Designing a minibinder for ribosomal protein bS6

The target is the bacterial small ribosomal subunit protein bS6: MRRYETILIAHVDLSEDELSKLIARYEAIVTVQKGILVKVERWGKKKLAYLIRKQARGFYILIDYAGVSAVVNELERNIKIDDKILKFMTVLKAEAVNPAALESEIAEAANKGEKEAPLAAAAEEPATGEDEALPPVPEETDSDAKVEMES

The starting minibinder has 92 residues: QSLKERIRELPKKIFLAIQEGNFKEGIKLLKEFIRLVKEFRESDDDGDKEAVKYTVRSLAGFLSGVPEEGFDKEEFKEFRKAVKELKELLKQ

Modelled complex:
Amino acid sequence: MRRYETILIAHVDLSEDELSKLIARYEAIVTVQKGILVKVERWGKKKLAYLIRKQARGFYILIDYAGVSAVVNELERNIKIDDKILKFMTVLKAEAVNPAALESEIAEAANKGEKEAPLAAAAEEPATGEDEALPPVPEETDSDAKVEMES
Amino acid sequence: QSLKERIRELPKKIFLAIQEGNFKEGIKLLKEFIRLVKEFRESDDDGDKEAVKYTVRSLAGFLSGVPEEGFDKEEFKEFRKAVKELKELLKQ
């Protein structure tokens, strides 16, 4: 099976409840198609460089998942008809992954979450109050332990 | 980091740079991506041809929808030229 990342830009005007339902729906598409959901990251509200459907801002979401082509095809089909999604792009993160290795990765991430943040509710949502939603440091988290760009 | 790994990582960086208005950086990364894909195709490695093709198609689709709004004139000309070159990779 292949591992993908899909970046979504959603309407910024969604309530927290609407956003949670939107995310849950895409999570369900992955699992119903027998994919493996690795993680979902909320990157917060960001100013767009240009208007998309008259919106100057968007809410960025990363979905990290694995499966056969049916999973990504069904996910993107639903994204394309969703009025709440402004833009998306899917990248192939890995061509062949071992499901057991992914399950270990998910389990390790859950253990860290329990140690660092006792509850998900403790992850306060200050993003509703500020426009400076710090991008999570995804590039440095994705690349490796080194802080330098390869040259 | 292997050539294939760099090819897989750059599209996300290009997406973010363009959407955030860092057009000079986005164009720089796009040109690097194109160069790496050409290098990959000249190598003897056939194991990932479809994965690289998927990645090129995905990025080309995204970039084709980016309007001139927000670019200066010279940046947009450079951007369009790079996108055209990217699309030529799909014909190979």
């Amino acid at each position: 099976m292949r591992r993908y990342e899909t970046i979504l830009i959603a309407h910024v005007d969604l309530s927290e409840d609407e956003l949670s339902k939107l995310i849950a729906r895409y999570e369900a598409i992955v699992t119903v198609q027998k994919g493996i959901l690795v993680k979902v990251e909320r990157w917060g509200k960001k100013k767009l460089a240009y208007l998309i459907r008259k919106q100057a801002r968007g809410f960025y979401i990363l979905i990290d998942y694995a499966g056969v082509s049916a999973v990504v095809n069904e996910l993107e089909r639903n994204i394309k008809i969703d009025d709440k999604i402004l833009k998306f792009m899917t990248v192939l993160k890995a061509e062949a992954v071992n499901p057991a290795a992914l399950e270990s990765e998910i389990a390790e991430a859950a253990n860290k979450g329990e140690k660092e943040a006792p509850l998900a509710a403790a992850a306060e949502e200050p993003a509703t109050g500020e426009d400076e939603a710090l991008p999570p440091v995804p590039e440095e988290t994705d690349s490796d332990a080194k802080v330098e760009m390869e040259s | 980091q292997s050539l294939k790994e760099r090819i897989r990582e750059l599209p996300k960086k290009i997406f973010l740079a363009i959407q955030e208005g860092n057009f000079k950086e986005g164009i720089k990364l796009l040109k690097e991506f194109i160069r790496l894909v050409k290098e990959f195709r000249e190598s003897d490695d056939d194991g990932d041809k479809e994965a690289v093709k998927y990645t090129v198609r995905s990025l080309a689709g995204f970039l084709s929808g980016v309007p001139e709004e927000g670019f200066d004139k010279e940046e947009f000309k450079e951007f369009r030229k790079a996108v055209k070159e990217l699309k030529e990779l799909l014909k190979q």

The binder's first and third helices lie across a sheet of the target, meeting I7, I9 and the strand from K87 to L92. The target's A49 and Y50 form one edge of the site, and its E95 marks another. The structures here are all computed, so read every effect on binding as a prediction rather than a measurement.

1. How would you characterise the impact of K12→H on the bound state? The bound state is predicted to be stabilised. In the binder's first helix, K12 forms a salt bridge with target E5 and touches I7. Histidine trades the bridge for a hydrogen bond, rests against both residues and also reaches target V91. A compact ring that offers both polarity and a packing surface may suit this partly hydrophobic spot better than a flexible, charged chain. This variant becomes the running best.

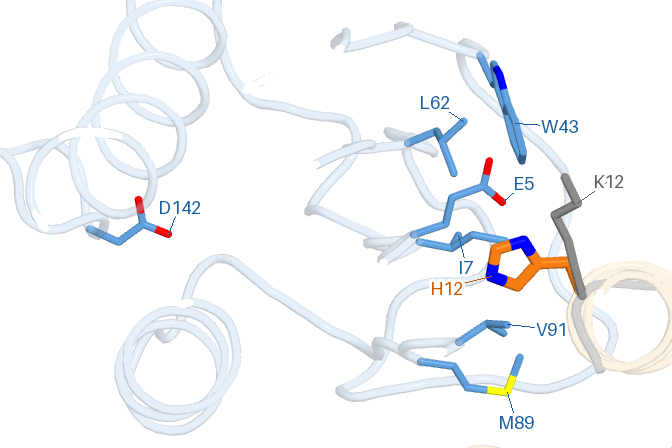
K12→H, with the old side chain in gray, the new one in orange and target residues including E5, I7 and V91 in blue. Throughout, dashed lines are the polar contacts of just the one model drawn; the text counts only contacts that most of the models share.

2. How is binding affected by G21→M + F23→W? Very negatively, the prediction says. Methionine in the loop after the first helix makes fuller contact with target A49, while tryptophan in the second helix meets A49 just as phenylalanine did. Binder E69 loses target Y50. Added bulk or the loss of a flexible loop glycine could be responsible, but the contacts do not settle it. Both substitutions are dropped.

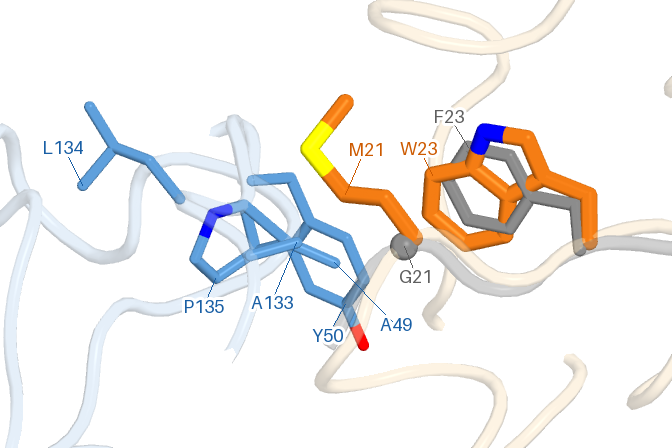
G21→M + F23→W near target A49 and Y50, with the old binder overlaid on the new pose.

3. Is binding worse or better with D48→H + S58→Y? It is predicted to be much worse. Histidine at loop position 48 removes a negative charge beside target E95. In the third helix, tyrosine reaches target E76, F88 and T90 but gives up serine's hydrogen bond to the T90 backbone. The binder's K49 and E50 also lose their backbone bonds to target E95. A large ring may fit poorly where serine sits close to the strand, though the pair cannot be separated. The running best stands.

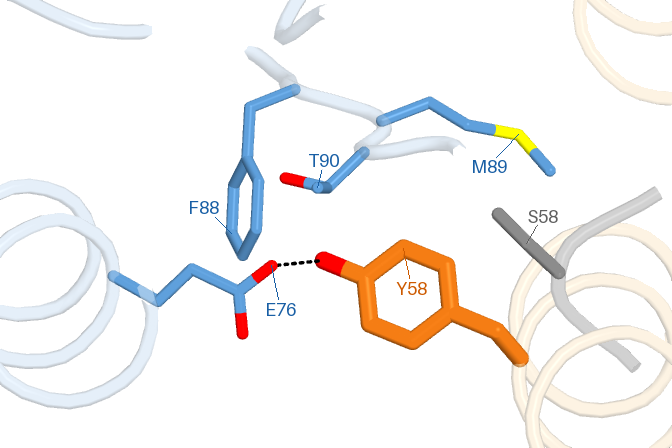
S58→Y beside target E76, F88 and T90.

4. How does R8→M + G65→E compare with the running best? It probably outperforms it in predicted binding. Methionine in the first helix stays against target K93, without arginine's positive charge or its hydrogen bond to that residue's backbone. At the end of the third helix, glycine only grazes target K87, whereas glutamate forms a salt bridge with it. The new charge pair is a plausible source of the gain, although both changes arrive together. Both are carried forward.

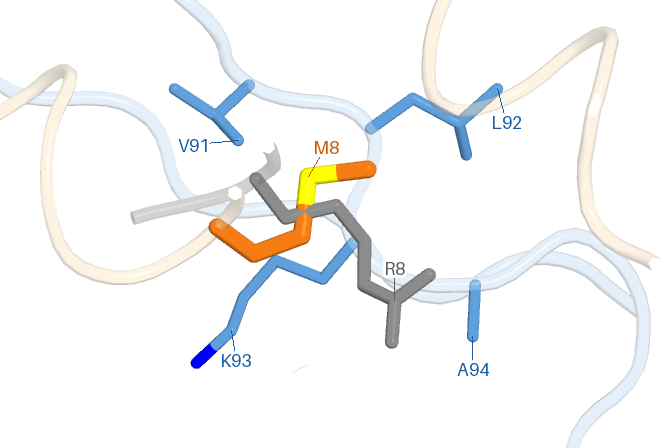
R8→M beside target V91, L92, K93 and A94.

5. Is the Q19→M variant likely to gain or lose affinity? Likely neither, as computed affinity holds. At this first-helix position, methionine keeps glutamine's contacts with target I9 and Y50 and the backbone-to-backbone bond with A49. It loses the hydrogen bond to Y50, which suggests that this bond is dispensable when a similarly shaped chain fills the space. Q19 stays.

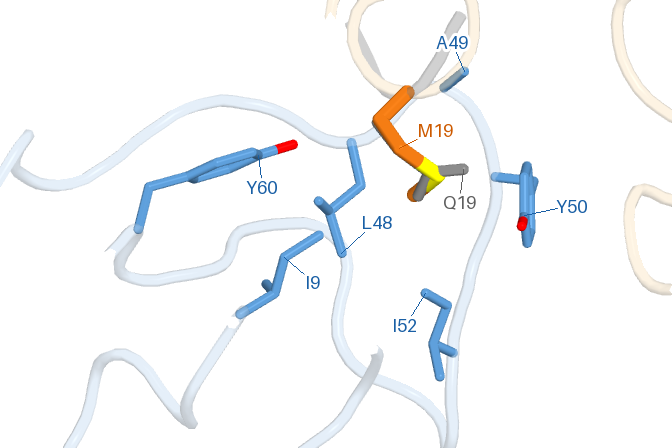
Q19→M among target I9, A49 and Y50.

6. If we introduce M8→A, should we expect the binder to improve? No, the prediction shows no meaningful change. Methionine lies along target K93, while alanine only brushes K93 and V91. The long side chain therefore seems to contribute little, which points toward E65 as the source of the earlier gain, though removing arginine could also have mattered. M8 stays.

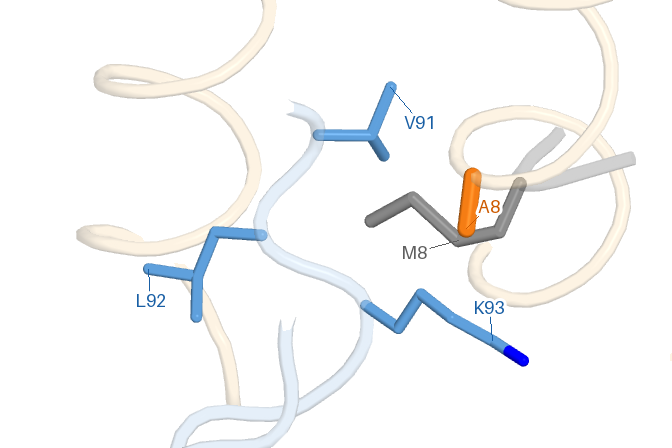
M8→A near target V91, L92 and K93.

7. What does E50→P + F62→L do to the bound state? It is predicted to be greatly destabilised. Proline, early in the third helix, has no amide hydrogen to donate, and the backbone bond from position 50 to target E95 disappears, as does the one from binder K49. Further along that helix, leucine still meets target K87 and M89, but offers less surface than phenylalanine. Either change could be costly, and neither is kept.

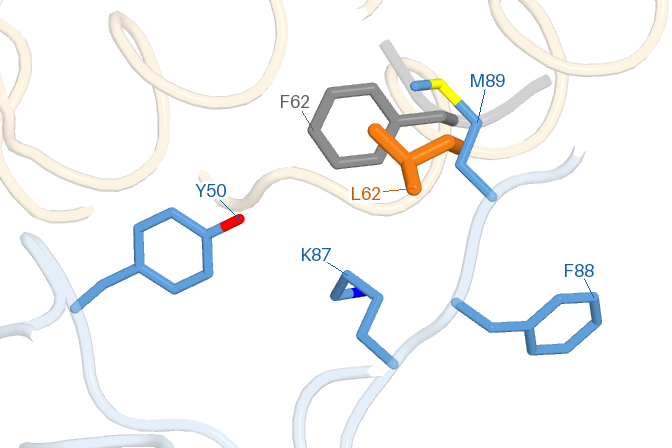
F62→L beside target K87, F88 and M89.

8. How is binding affected by L16→P + D48→N + T55→N? It isn't, really, according to the prediction. Proline in the first helix gives up leucine's contacts with target W43 and Y60, and binder E20 loses its salt bridge to target K46. N48 sheds both the repulsion from target E95 and the bond to its backbone. In the third helix, N55 preserves threonine's contact with target V91 and its bond to the L92 backbone. The contacts do not explain why a helix proline costs so little, though the other changes may offset it. The running best is unchanged.

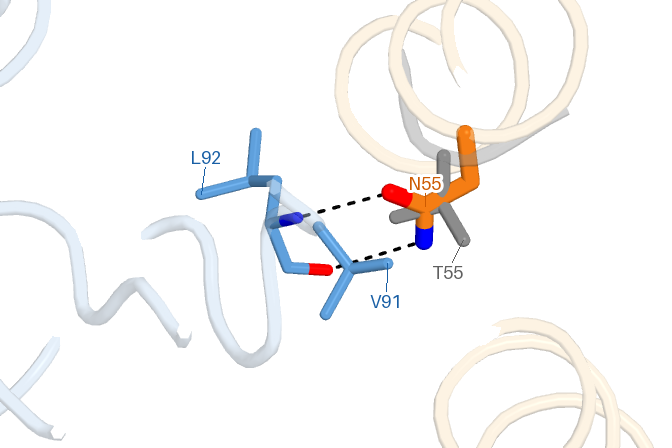
T55→N beside target V91 and L92.

9. Does Q19→I + K49→N + V66→W make binding worse or better? Far worse, as modelled. Isoleucine leaves target Y50 and meets L48, Y60 and K87, while keeping I9. N49 still hydrogen bonds to target E95, and tryptophan at loop position 66 presses on target Y50, which valine only skims. A branched residue and a large ring may crowd this edge, but no single cause is isolated. All three are discarded.

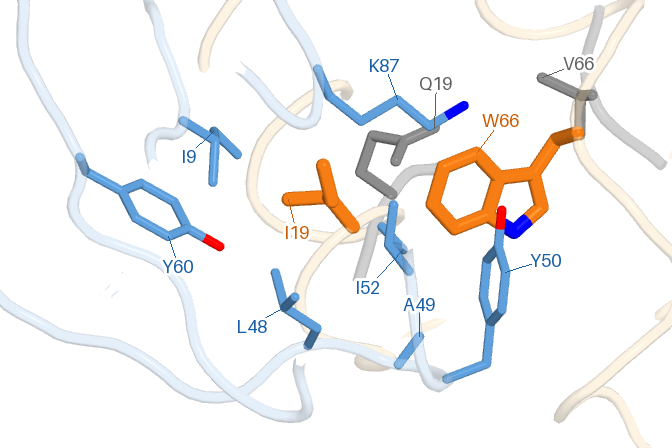
Q19→I + V66→W among target I9, L48, Y50, Y60 and K87.

10. How does A51→M fare against the running best? It probably underperforms it in the model. Methionine, near the start of the third helix, keeps alanine's contacts with target L92, A94 and E95. However, binder D48 loses its bond to the E95 backbone, and binder M8 leaves target K93. The larger side chain may push away a stretch of the target that alanine lets lie close. A51 stays.

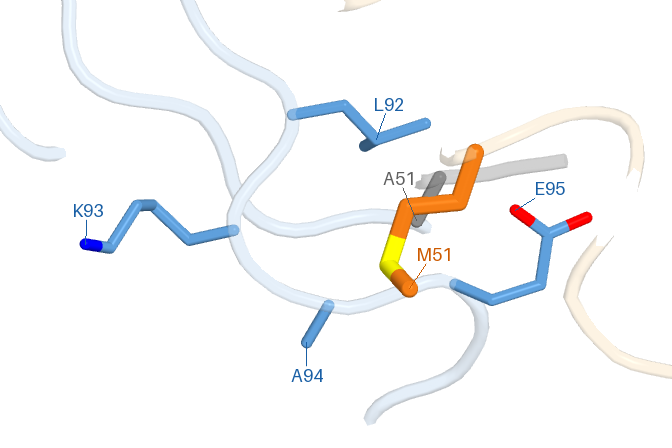
A51→M against target L92, K93, A94 and E95.

11. Should M8→R + Q19→M + D48→G gain or lose affinity? Probably neither, since predicted affinity is about level. Arginine touches target K93 as methionine does, M19 again keeps target I9 and Y50 without the side-chain hydrogen bond, and G48 hardly meets target E95. With arginine restored at no evident cost, E65 looks more likely still to explain the gain in variant 4. Nothing is carried forward.

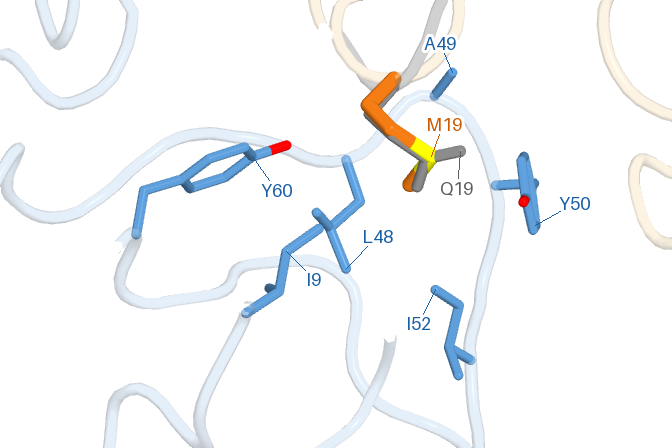
Q19→M beside target I9, A49, Y50 and Y60.

12. If we introduce K4→M + Y54→T, should we expect improvement? No, expect a steep decline in predicted binding. Position 4, in the first helix, makes no lasting target contact with either residue. In the third helix, Y54 covers target T90 and L92, which threonine fails to reach, and the bonds from binder positions 48 to 50 to target E95 vanish too. Losing the ring is the likelier cause, although it is not tested alone. The pair is dropped.

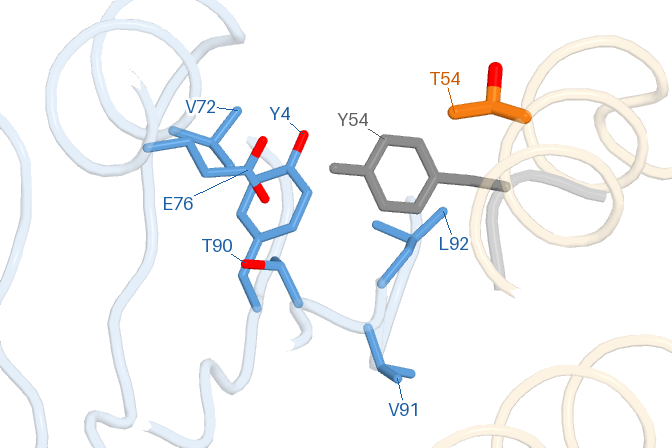
Y54→T near target Y4, T90 and L92.

13. How would you characterise the impact of F15→W + K49→Y? The modelled bound state is strongly destabilised. In the first helix, F15 sits among target I7, I9, Y60, K87 and M89. Tryptophan keeps the three aliphatic partners and adds F88, but loses Y60 and K87. Y49 no longer holds target E95 through its backbone. The central patch may be too snug for tryptophan, or the disturbance at E95 may be to blame. Neither substitution is retained.

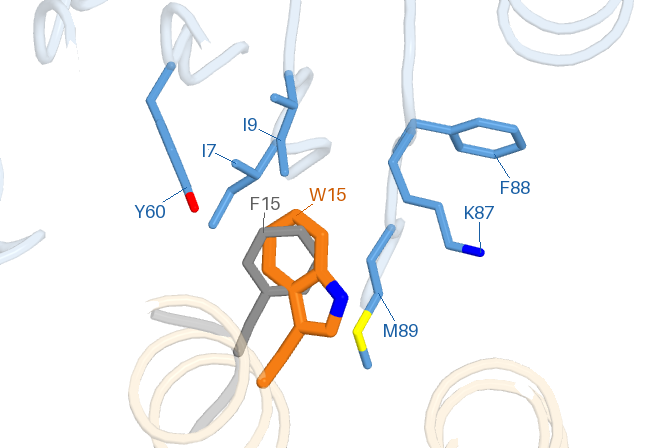
F15→W among target I7, I9, F88 and M89.

14. How is binding affected by Q19→F + D48→K + S58→L? The computed effect is strongly negative. Phenylalanine adds contacts with target I52 and K87 but cannot hydrogen bond to Y50. Lysine might seem a natural partner for target E95, yet it makes no sustained contact. Leucine loses serine's bond to the target's T90 backbone. As in variant 3, a larger residue at 58 accompanies the loss of bonds from binder K49 and E50 to target E95, though position 48 changes both times too. The running best stands.

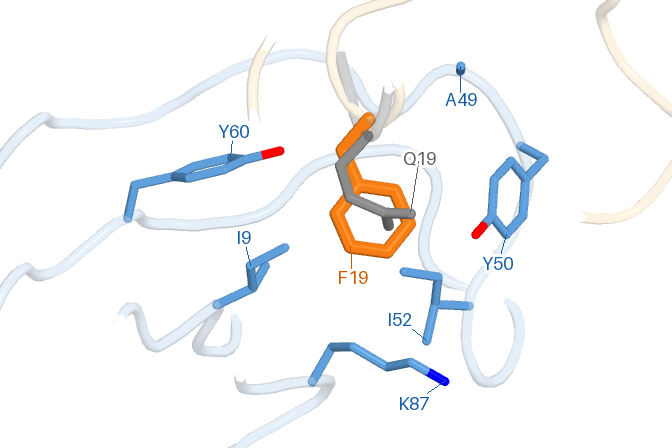
Q19→F near target I9, Y50, I52 and K87, with the old binder overlaid on the new pose.

15. Is binding worse or better with E50→D + T55→N + G70→A? It is predicted to be better. Aspartate keeps the backbone bond to target E95, despite their like charges, and N55 keeps target V91 and the bond to the L92 backbone. Alanine in the loop gives position 70 a new contact with target Y50. Binder H12 also gains a bond to the target's M89 backbone. These modest changes may seat the binder more closely, but none can claim the credit alone. All three join the running best.

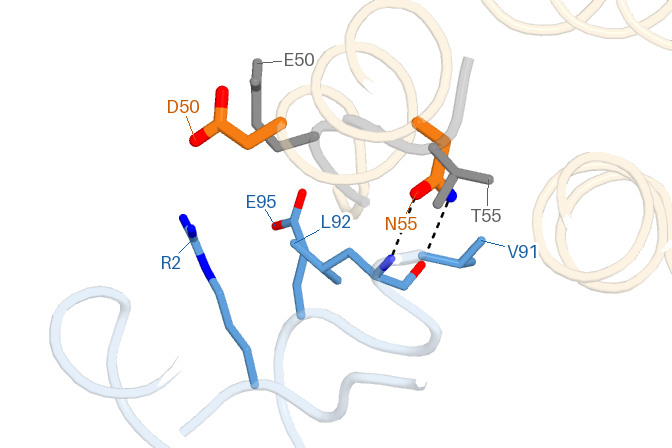
T55→N + E50→D near target V91, L92 and E95.

16. How does E20→D + F62→W compare with the running best? Its predicted binding probably falls short. The shorter aspartate in the first helix loses the salt bridge to target K46. Tryptophan still meets target K87 and M89, but binder F15 loses K87 and F88. Since variant 8 loses the same bridge without evident harm, crowding by tryptophan is a reasonable, unproven explanation. Both are dropped.

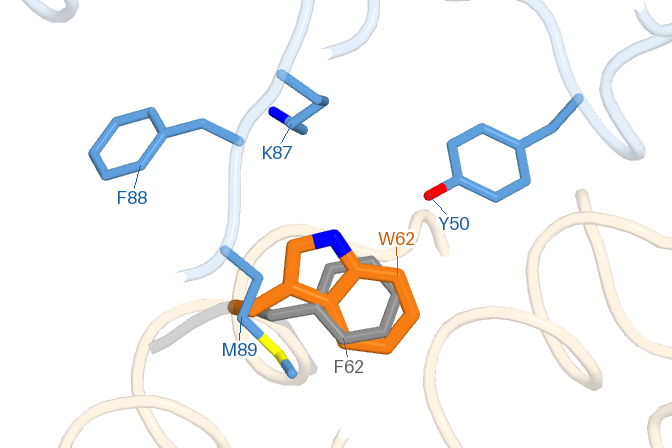
F62→W near target K87, F88 and M89, with the old binder overlaid on the new pose.

The overall best is variant 15, carrying R8→M + K12→H + E50→D + T55→N + G65→E + G70→A. It is predicted to bind far better than the starting design, with a confidently modelled interface.

Its sequence is: QSLKERIMELPHKIFLAIQEGNFKEGIKLLKEFIRLVKEFRESDDDGDKDAVKYNVRSLAGFLSEVPEEAFDKEEFKEFRKAVKELKELLKQ

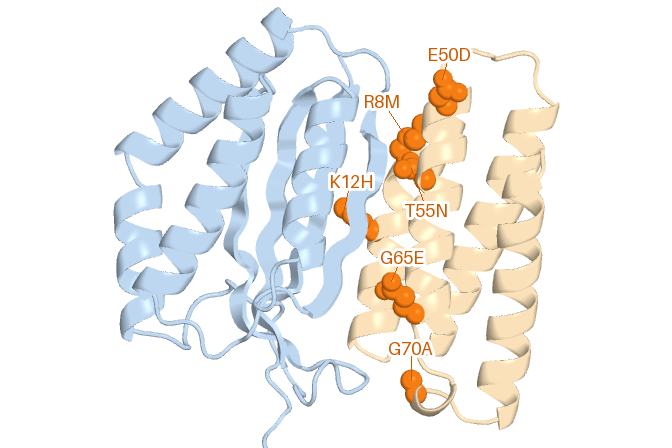
The final complex, with the target in pale blue, the binder in pale orange and side chains that differ from the start as orange spheres.

What does this target want from a binder? The predictions favor aromatic cover for its sheet: binder F15 over target I7, I9 and M89, binder F62 against target K87 and M89, and binder Y54 over target T90 and L92. They favor histidine at 12, between target E5, I7 and V91, and apparently an acid at 65 to meet target K87. Along the target's T90 to E95 stretch, they favor alanine at 51, small hydrogen-bonding residues at 55 and 58, and a free backbone amide at 50. Near target Y50, glutamine or methionine serves at 19, and alanine at 70 belongs to a favored combination. Position 8 is tolerant, and 48 appears to accept asparagine or glycine.

The clearest thing to avoid is extra bulk at 51. Variants with larger residues at 15, 21, 23, 58, 62 or 66, smaller ones at 54 or 62, isoleucine or phenylalanine at 19, or proline at 50 are also predicted to bind worse, though each of those substitutions comes with others. Overall, the predictions favor a close fit that preserves backbone hydrogen bonds over simply adding more side chain.